Biochemist: Which surface of the target does this binder cover? The target is a Chloroflexota general stress protein with an FMN-binding split barrel domain, and the design is an 80-residue minibinder.

Target: MVTNKSITDFLFKVHIAILSIGRKDNSPHSTPVWYQYESDYTVWFLASKGTQKSKLLEIGKAVSLVVQTESDPYQYASIEGHITNISEGDMEKDLRPIAKRYLGEEGGDEFVASFEEWNSSRYTVAIDKIMTMGISDD

Starting design: MSELTPEEREVLQRLVVKYVAPEEIQKDLRKLLKSKSPEDEEKFVEKYRPIVDQIKRQYEEEIGVKVTDEQLIEMLRQLQ

The two are predicted to dock like this:
């Protein structure tokens, strides 16, 4: 899939992101997540073990992620994709970088230090389709 | 402390969605909001200092008002 620079620049910035996971015969499970877009056209997020997310997600599972601005100018990207990797979350490789992304360098380090134990998985989404509003090259 | 205006409520809600996304924080926040213990408030703020500080900083940038830790927790109770 080819994504233009304006869209990728938007995705690299820190935004509110809402993950939706479909369920058979029920409404989707939707929750906010910290996300990270990667230059290989994937996004990843962390989810704690024992949660609804962890019970619903498996390799191949279709998910959607809406990433939006919080103020003017209002923009969003609606990402449709599927899980291609689930791995044991790593405090140094996963939690620290995403915490620094959302909280800054010092805040991220302090956040990681606050955990005596941390039991999460890393979920990688291959992007199948992106639809946008308000994001333009022009 | 007075009730949040619609603008203050909207800003705070967005900041919570953005910074209280990790499930570990959400779980601890729900426990705190059911408790009215000052000790539990101190423990939450101490554990999640970077989250609390980020919300306070961004709130000040958007609304123009500095709030204390205690005021922030009371404001979060109003979002209930």
């Amino acid at each position: 899939m080819v994504t233009n620079k304006s869209i990728t620049d938007f995705l690299f910035k820190v935004h509110i992101a809402i993950l939706s996971i479909g369920r058979k015969d029920n409404s989707p499970h939707s929750t906010p997540v910290w996300y990270q877009y990667e230059s290989d056209y994937t996004v990843w997020f962390l989810a704690s073990k024992g949660t609804q997310k962890s019970k619903l997600l498996e390799i191949g599972k279709a998910v959607s992620l809406v990433v939006q601005t919080e103020s003017d100018p209002y923009q969003y990207a609606s990402i449709e994709g599927h899980i291609t990797n689930i791995s044991e979350g790593d405090m140094e490789k996963d939690l620290r970088p995403i915490a620094k992304r959302y909280l800054g360098e010092e805040g991220g380090d302090e956040f990681v230090a606050s955990f005596e134990e941390w039991n999460s998985s890393r979920y990688t989404v291959a992007i199948d389709k992106i639809m946008t509003m308000g994001i333009s090259d022009d | 402390m007075s009730e949040l205006t619609p603008e203050e409520r909207e800003v705070l809600q967005r900041l919570v969605v953005k910074y209280v996304a990790p499930e570990e924080i959400q779980k601890d926040l729900r426990k705190l909001l059911k408790s009215k213990s000052p000790e539990d408030e101190e423990k939450f703020v101490e554990k999640y200092r970077p989250i609390v500080d980020q919300i306070k900083r961004q709130y000040e940038e958007e609304i123009g008002v500095k709030v204390t830790d205690e005021q922030l927790i009371e404001m979060l109770r109003q979002l209930q």

Structural biologist: It covers the target's strands and loops around Ile16, Pro32, Trp34 and Glu70, a polar patch at Ser48 and Lys53, and a helical face bearing Leu103 and Phe111. All structures and binding outcomes here are computed rather than measured. Each mutant is made from the best design so far, the reference, and compared with it.

Biochemist: Tell me plainly whether glutamine in place of the binder's Glu62 helps or harms binding.

Structural biologist: It harms predicted binding severely. Glu62, in helix 3, has no lasting target contact, yet the mutant cannot be placed on the target with confidence. The contacts don't explain this.

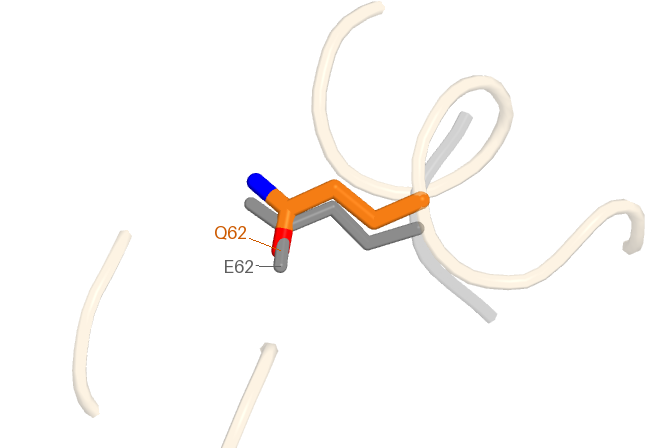
Glutamine (orange) in place of Glu62 (gray), overlaid on the reference pose, with target residues, blue in other close-ups, too distant to draw. Here and below, any dashes link polar atoms that lie close in one sampled model; the text counts only contacts that most of the models share.

Biochemist: Does valine in place of Ile51 damage the interface?

Structural biologist: No, it is predicted to benefit binding, and this becomes the reference. In helix 3, isoleucine touches the target's Trp34, Leu103 and Phe111. Valine keeps Leu103 and Phe111, while binder Tyr19 loses Leu103. A smaller hydrophobic group may fit this face more comfortably.

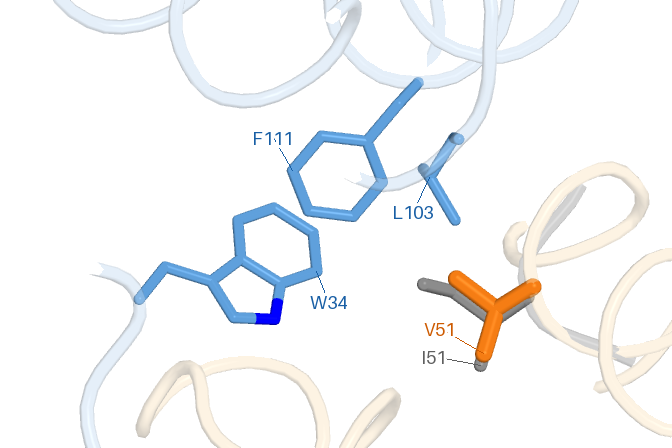
Valine in place of Ile51, with target Trp34, Leu103 and Phe111.

Biochemist: Would leucine in place of Glu42 improve our hit?

Structural biologist: No, the prediction is a sideways move, so the reference stays. Neither side chain engages the target from this helix 3 position.

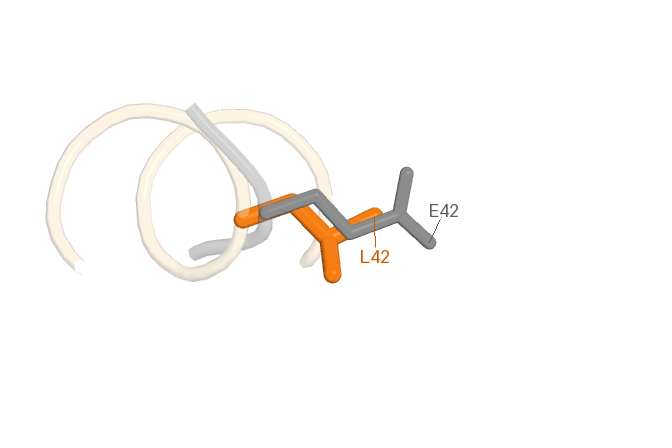
Leucine in place of Glu42, with no target residue near enough to draw.

Biochemist: Which binds more tightly, the reference or the mutant with phenylalanine in place of Ala21?

Structural biologist: The reference, by a wide predicted margin. This loop alanine rests against the target's Pro32 and Val33, and the mutant has no reliable modelled placement. There is probably no room for a ring.

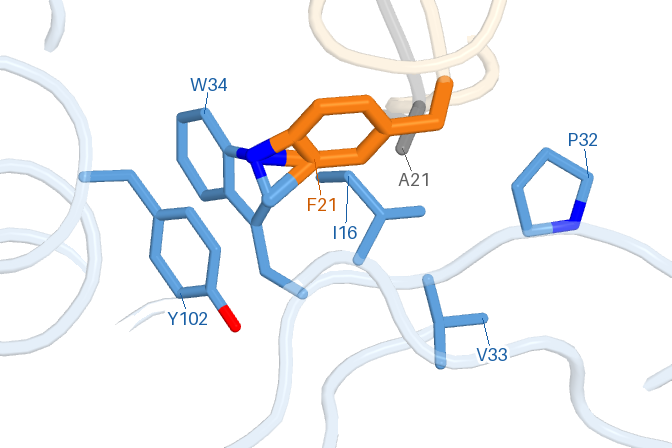
Phenylalanine in place of Ala21, with target Ile16, Pro32, Val33, Trp34 and Tyr102.

Biochemist: What happens to binding with tyrosine in place of Arg14?

Structural biologist: It is predicted to rise, and the tyrosine is carried forward. Both side chains lie against target Glu70 from helix 1, and binder Arg49 now reaches target Glu110. Those contacts leave the reason for the gain unclear.

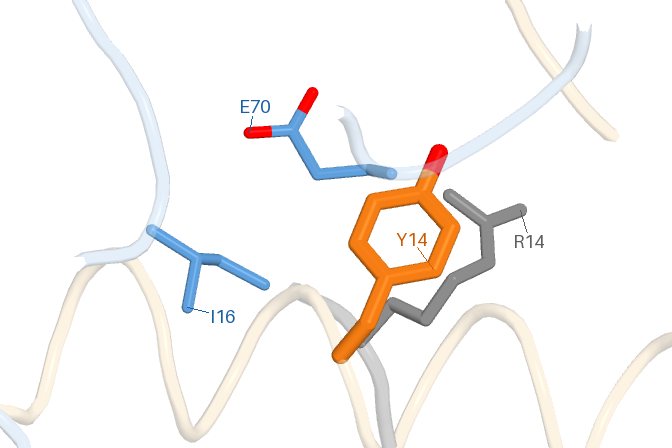
Tyrosine in place of Arg14, with target Ile16 and Glu70.

Biochemist: Does aspartate in place of Glu23 help or harm?

Structural biologist: It helps in the prediction, giving a new reference. This helix 2 residue keeps its hydrogen bond to the target's Ser48 backbone, its packing against Ser48 and Thr51, and its salt bridge to Lys53, though it stops packing against that lysine. Binder Glu24 now leans on target Trp118 and binder Lys47 on target Phe115, while Arg49 leaves target Glu110. The shorter acid may let its neighbours settle closer.

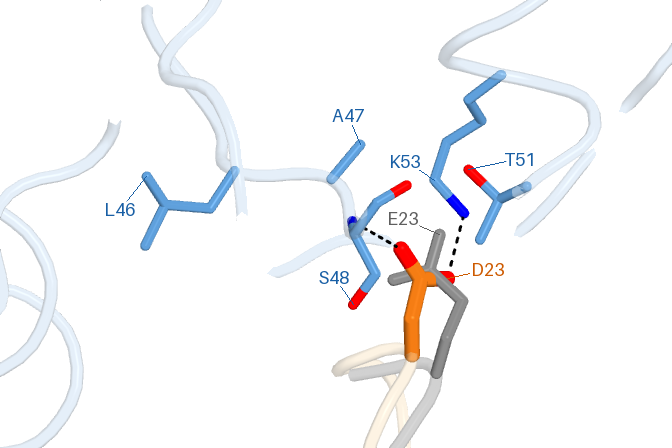
Aspartate in place of Glu23, with target Ser48, Thr51 and Lys53.

Biochemist: Can you tell me whether alanine in place of Glu61 damages the interface?

Structural biologist: No damage is predicted, and no gain, so Glu61 stays. This helix 3 position has no steady contact with the target either way.

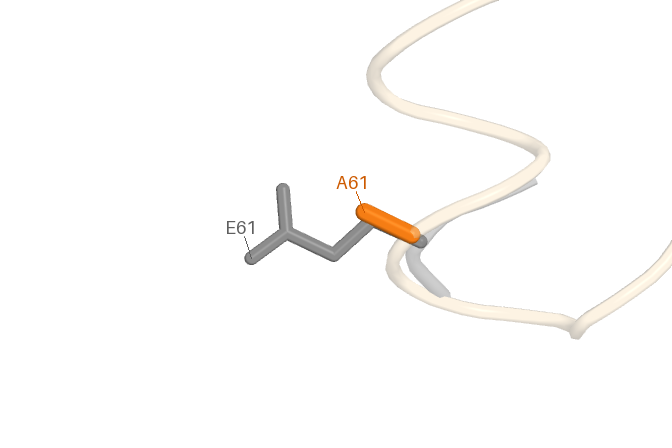
Alanine in place of Glu61, with no target residue close enough to show.

Biochemist: On the present reference, would glutamine in place of Glu62 be an improvement?

Structural biologist: No, predicted binding is level, and the change is dropped. Glutamine grazes target Glu70 and Ser71. Binder Lys18 adds a hydrogen bond to the target's Val14 backbone and contact with its Tyr102, and binder Ala21 meets target Trp34. The same change fares far worse in the starting design, so its effect may depend on the surrounding sequence.

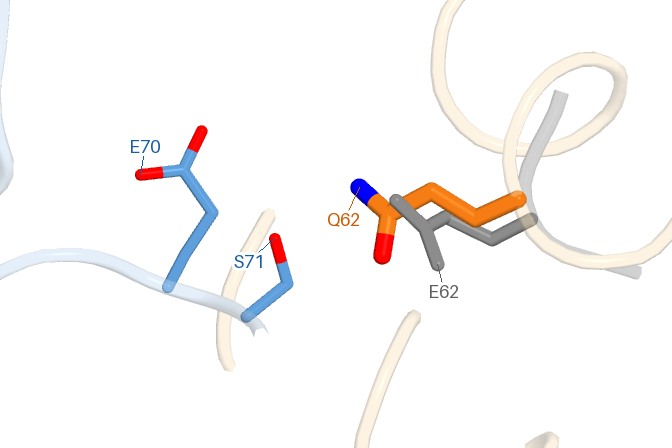
Glutamine in place of Glu62, with target Glu70 and Ser71.

Biochemist: Compare tryptophan in place of Lys18 with the reference. Which binds more tightly?

Structural biologist: The reference is predicted to, by far. Lysine, in helix 1, lies along the target's Val14, His15 and Ile16 and forms a salt bridge with Glu70. Tryptophan touches Ile16 and Glu70 and retains the backbone hydrogen bond to target Trp34, but cannot pair charges. Binder Tyr14 and Val17 also lose target Ile16, and Val17 loses Pro32, suggesting that the bulky ring displaces the helix.

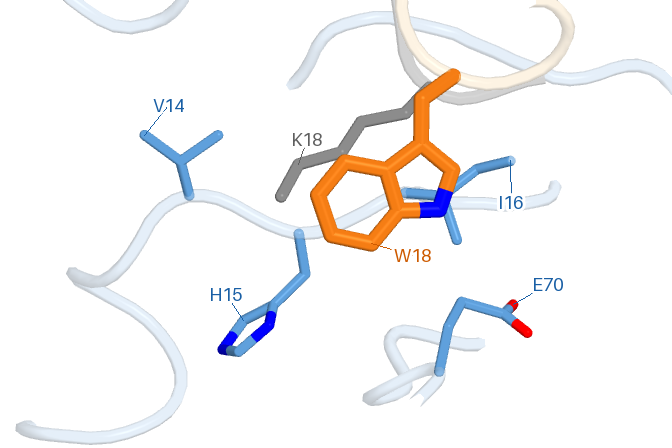
Tryptophan in place of Lys18, with target Val14, His15, Ile16 and Glu70.

Biochemist: What does glutamate in place of Gln13 do to binding?

Structural biologist: Binding is expected to stay put, and the reference is unchanged. Neither the amide nor the acid finds a target partner from this spot in helix 1.

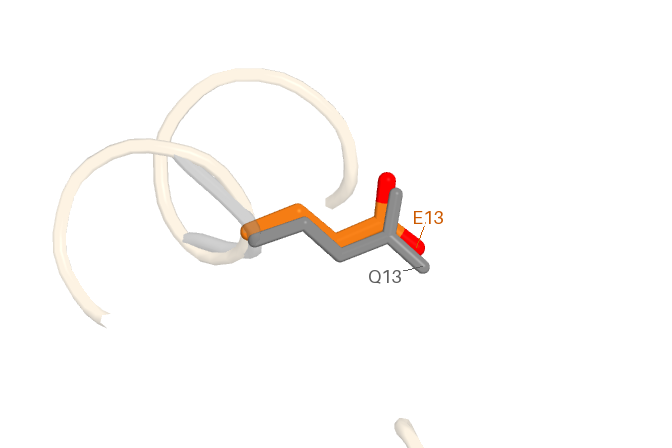
Glutamate in place of Gln13, with no target residue within drawing range.

Biochemist: Plainly, does phenylalanine in place of Asp23 help or harm?

Structural biologist: It greatly harms computed binding. The ring still touches target Ser48 and Thr51, but the hydrogen bond to the Ser48 backbone and the Lys53 salt bridge disappear. Binder Glu24 loses its hydrogen bonds to target Trp118 and Ser120, and Lys18 leaves target His15. This polar patch seems to need a carboxylate more than bulk.

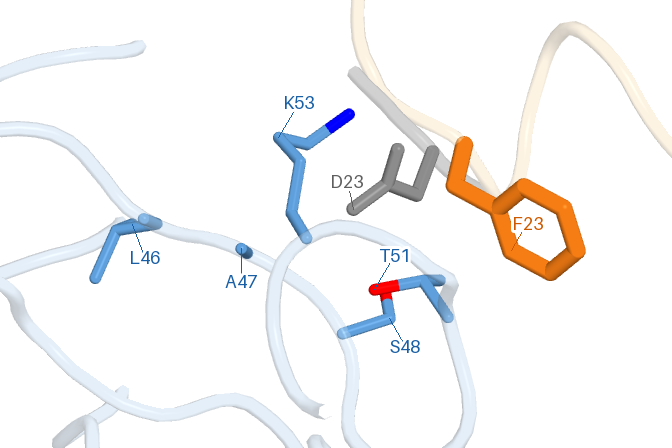
Phenylalanine in place of Asp23, with target Ser48, Thr51 and Lys53.

Biochemist: Does phenylalanine in place of Pro50 damage the interface?

Structural biologist: Yes, predicted binding suffers badly. Proline, in helix 3, nestles against the target's Leu103, Gly107, Glu110 and Phe111. Phenylalanine gains Glu106 but gives up Leu103 and Phe111. Glycine lets another helix approach closely, which probably suits the compact proline.

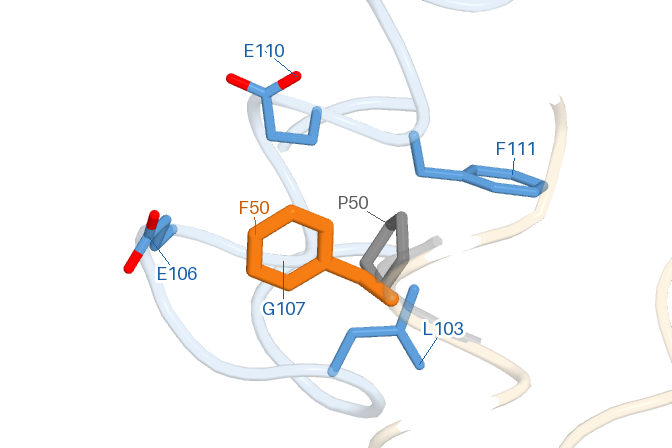
Phenylalanine in place of Pro50, with target Leu103, Glu106, Gly107, Glu110 and Phe111.

Biochemist: Would switching to glutamine in place of Tyr14 improve our hit?

Structural biologist: No, it is modelled as a lateral change, so tyrosine stays. Both touch target Ile16 and Glu70, suggesting that an aromatic ring is not essential.

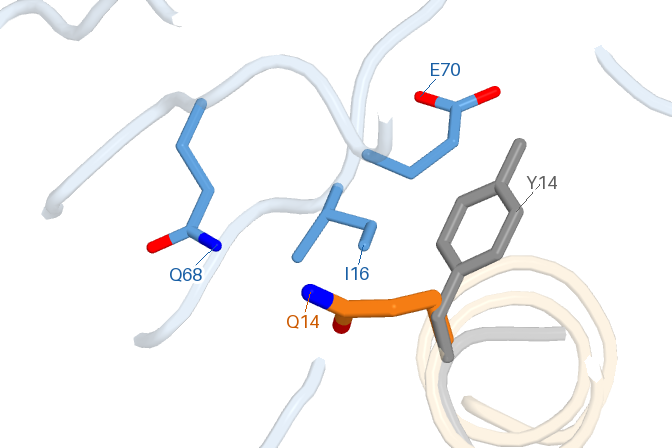
Glutamine in place of Tyr14, with target Ile16, Gln68 and Glu70.

Biochemist: Which holds the target more tightly, the mutant with valine in place of Arg49 or the reference?

Structural biologist: Neither; the predictions look equivalent, and Arg49 stays. Neither residue has a persistent target contact from helix 3. Elsewhere, binder Lys18, Tyr19 and Pro22 gain contacts, while Lys47 loses target Phe115 and Pro50 loses target Leu103. These shifts may cancel.

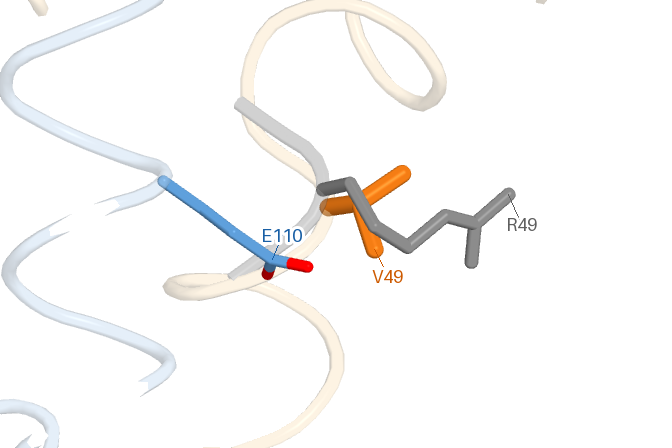
Valine in place of Arg49, with target Glu110.

Biochemist: What happens with glutamate in place of Val51?

Structural biologist: Predicted binding falls sharply. Glutamate still lies against target Leu103 and Phe111, where burying a charge is probably costly. Binder Pro22 gains target Phe111, but Lys18 loses target Val14 and His15, and Lys47 loses target Phe115.

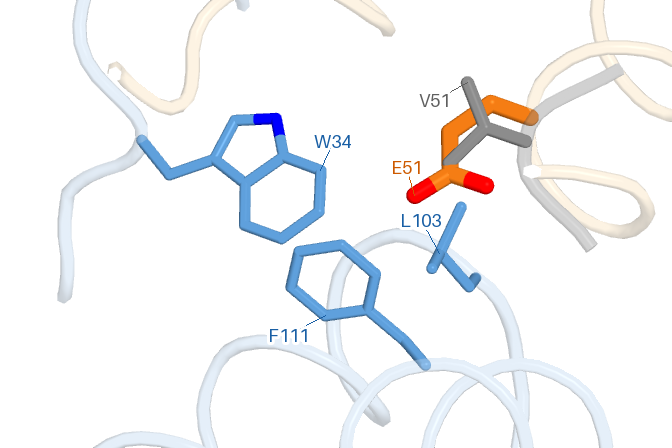
Glutamate in place of Val51, with target Trp34, Leu103 and Phe111.

Biochemist: Is threonine in place of Ala21 helpful or harmful?

Structural biologist: Very harmful, as predicted binding goes. Threonine keeps target Pro32 and Val33 and adds Trp34, but binder Lys18 loses target Val14, His15 and the Glu70 salt bridge. Together with the phenylalanine mutant, this suggests that even modest bulk here disturbs the fit.

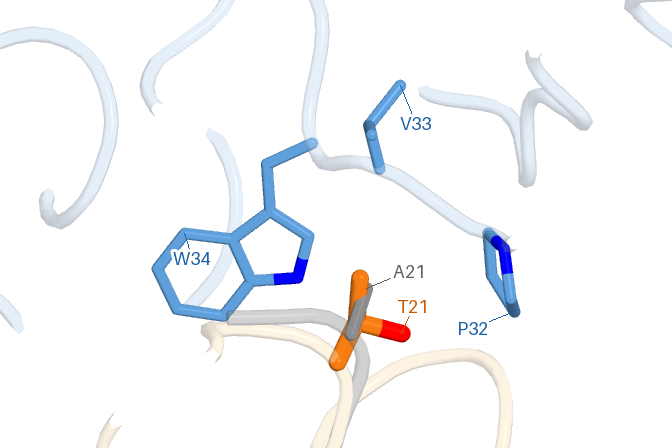
Threonine in place of Ala21, with target Pro32, Val33 and Trp34.

Biochemist: Would isoleucine in place of Pro50 damage the interface?

Structural biologist: Yes, binding is expected to suffer, though less than with phenylalanine. Of proline's target partners only Gly107 remains, and binder Lys47 loses target Phe115. Hydrophobic character apparently cannot replace proline's shape.

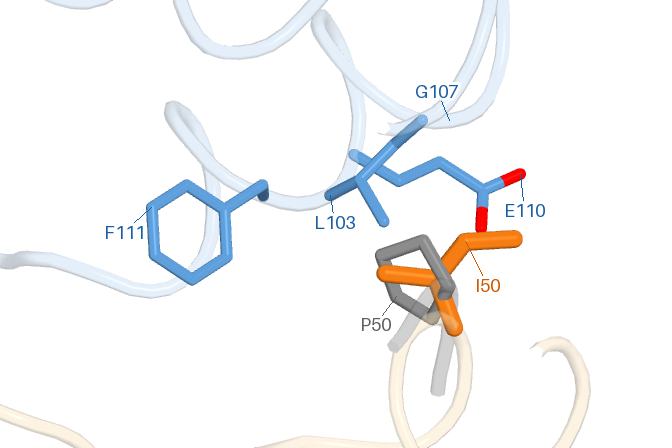
Isoleucine in place of Pro50, with target Leu103, Gly107, Glu110 and Phe111.

Biochemist: Would tyrosine in place of Val17 give us a better hit?

Structural biologist: No, computed binding is about the same, so valine stays. From helix 1, tyrosine keeps target Ile16 and loses Pro32, while binder Lys18 picks up target Tyr102. This position seems to have room for a ring.

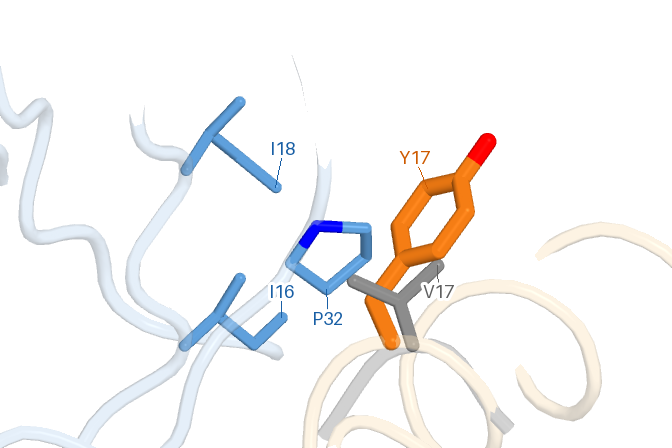
Tyrosine in place of Val17, with target Ile16, Ile18 and Pro32.

Biochemist: Set tyrosine in place of Arg49 beside the reference. Which binds more tightly?

Structural biologist: Neither has a predicted edge, and the change is not kept. Arginine has no steady partner, and tyrosine only brushes target Glu110. Binder Lys47 and Pro50 lose target Phe115 and Leu103 respectively, at no evident cost.

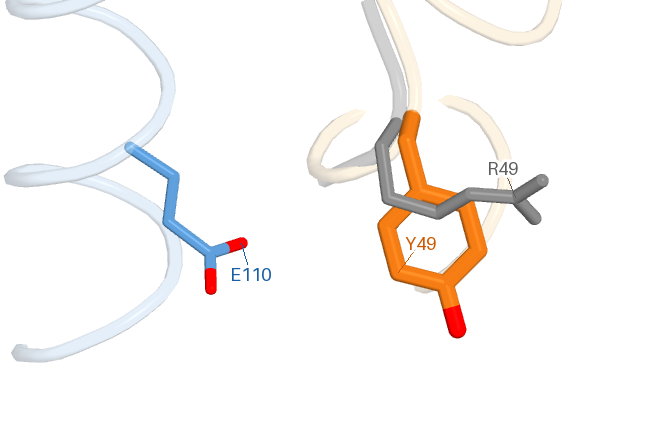
Tyrosine in place of Arg49, with target Glu110.

Biochemist: Which design comes out best overall?

Structural biologist: The one with tyrosine in place of Arg14, aspartate in place of Glu23 and valine in place of Ile51. It is predicted to bind far better than the starting design, and its interface is modelled with confidence.

Final design: MSELTPEEREVLQYLVVKYVAPDEIQKDLRKLLKSKSPEDEEKFVEKYRPVVDQIKRQYEEEIGVKVTDEQLIEMLRQLQ

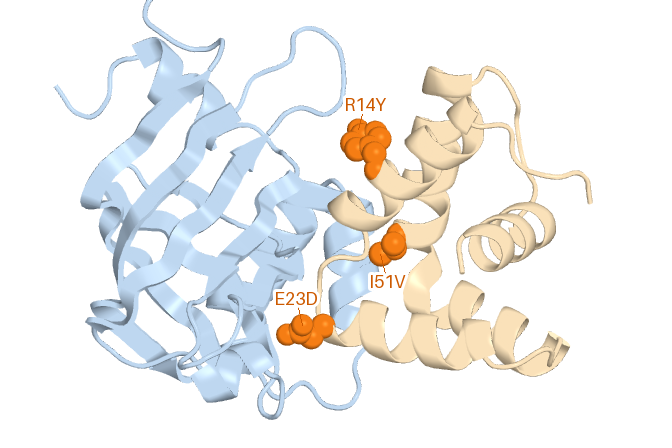
The final complex, with the target pale blue, the binder pale orange and the changed side chains Tyr14, Asp23 and Val51 as orange spheres.

Biochemist: So what does this target want from a binder?

Structural biologist: The predictions favor matched charges and compact packing. Binder Lys18 pairs with target Glu70, and a short acid at binder position 23 suits target Ser48 and Lys53. They favor alanine at 21 against target Pro32 and Val33, proline at 50 over target Gly107, and a small hydrophobic residue at 51 against target Leu103 and Phe111. Binder Glu24 supplies hydrogen bonds to target Ser48, Trp118 and Ser120, though no mutant tests it directly.

Binder position 14 does well with tyrosine or glutamine, and 17 with valine or tyrosine, while the changes at 13, 42, 49 and 61 matter little. The predictions argue against replacing the charges at 18 and 23 with aromatic rings, enlarging 21 or 50, or burying an acid at 51.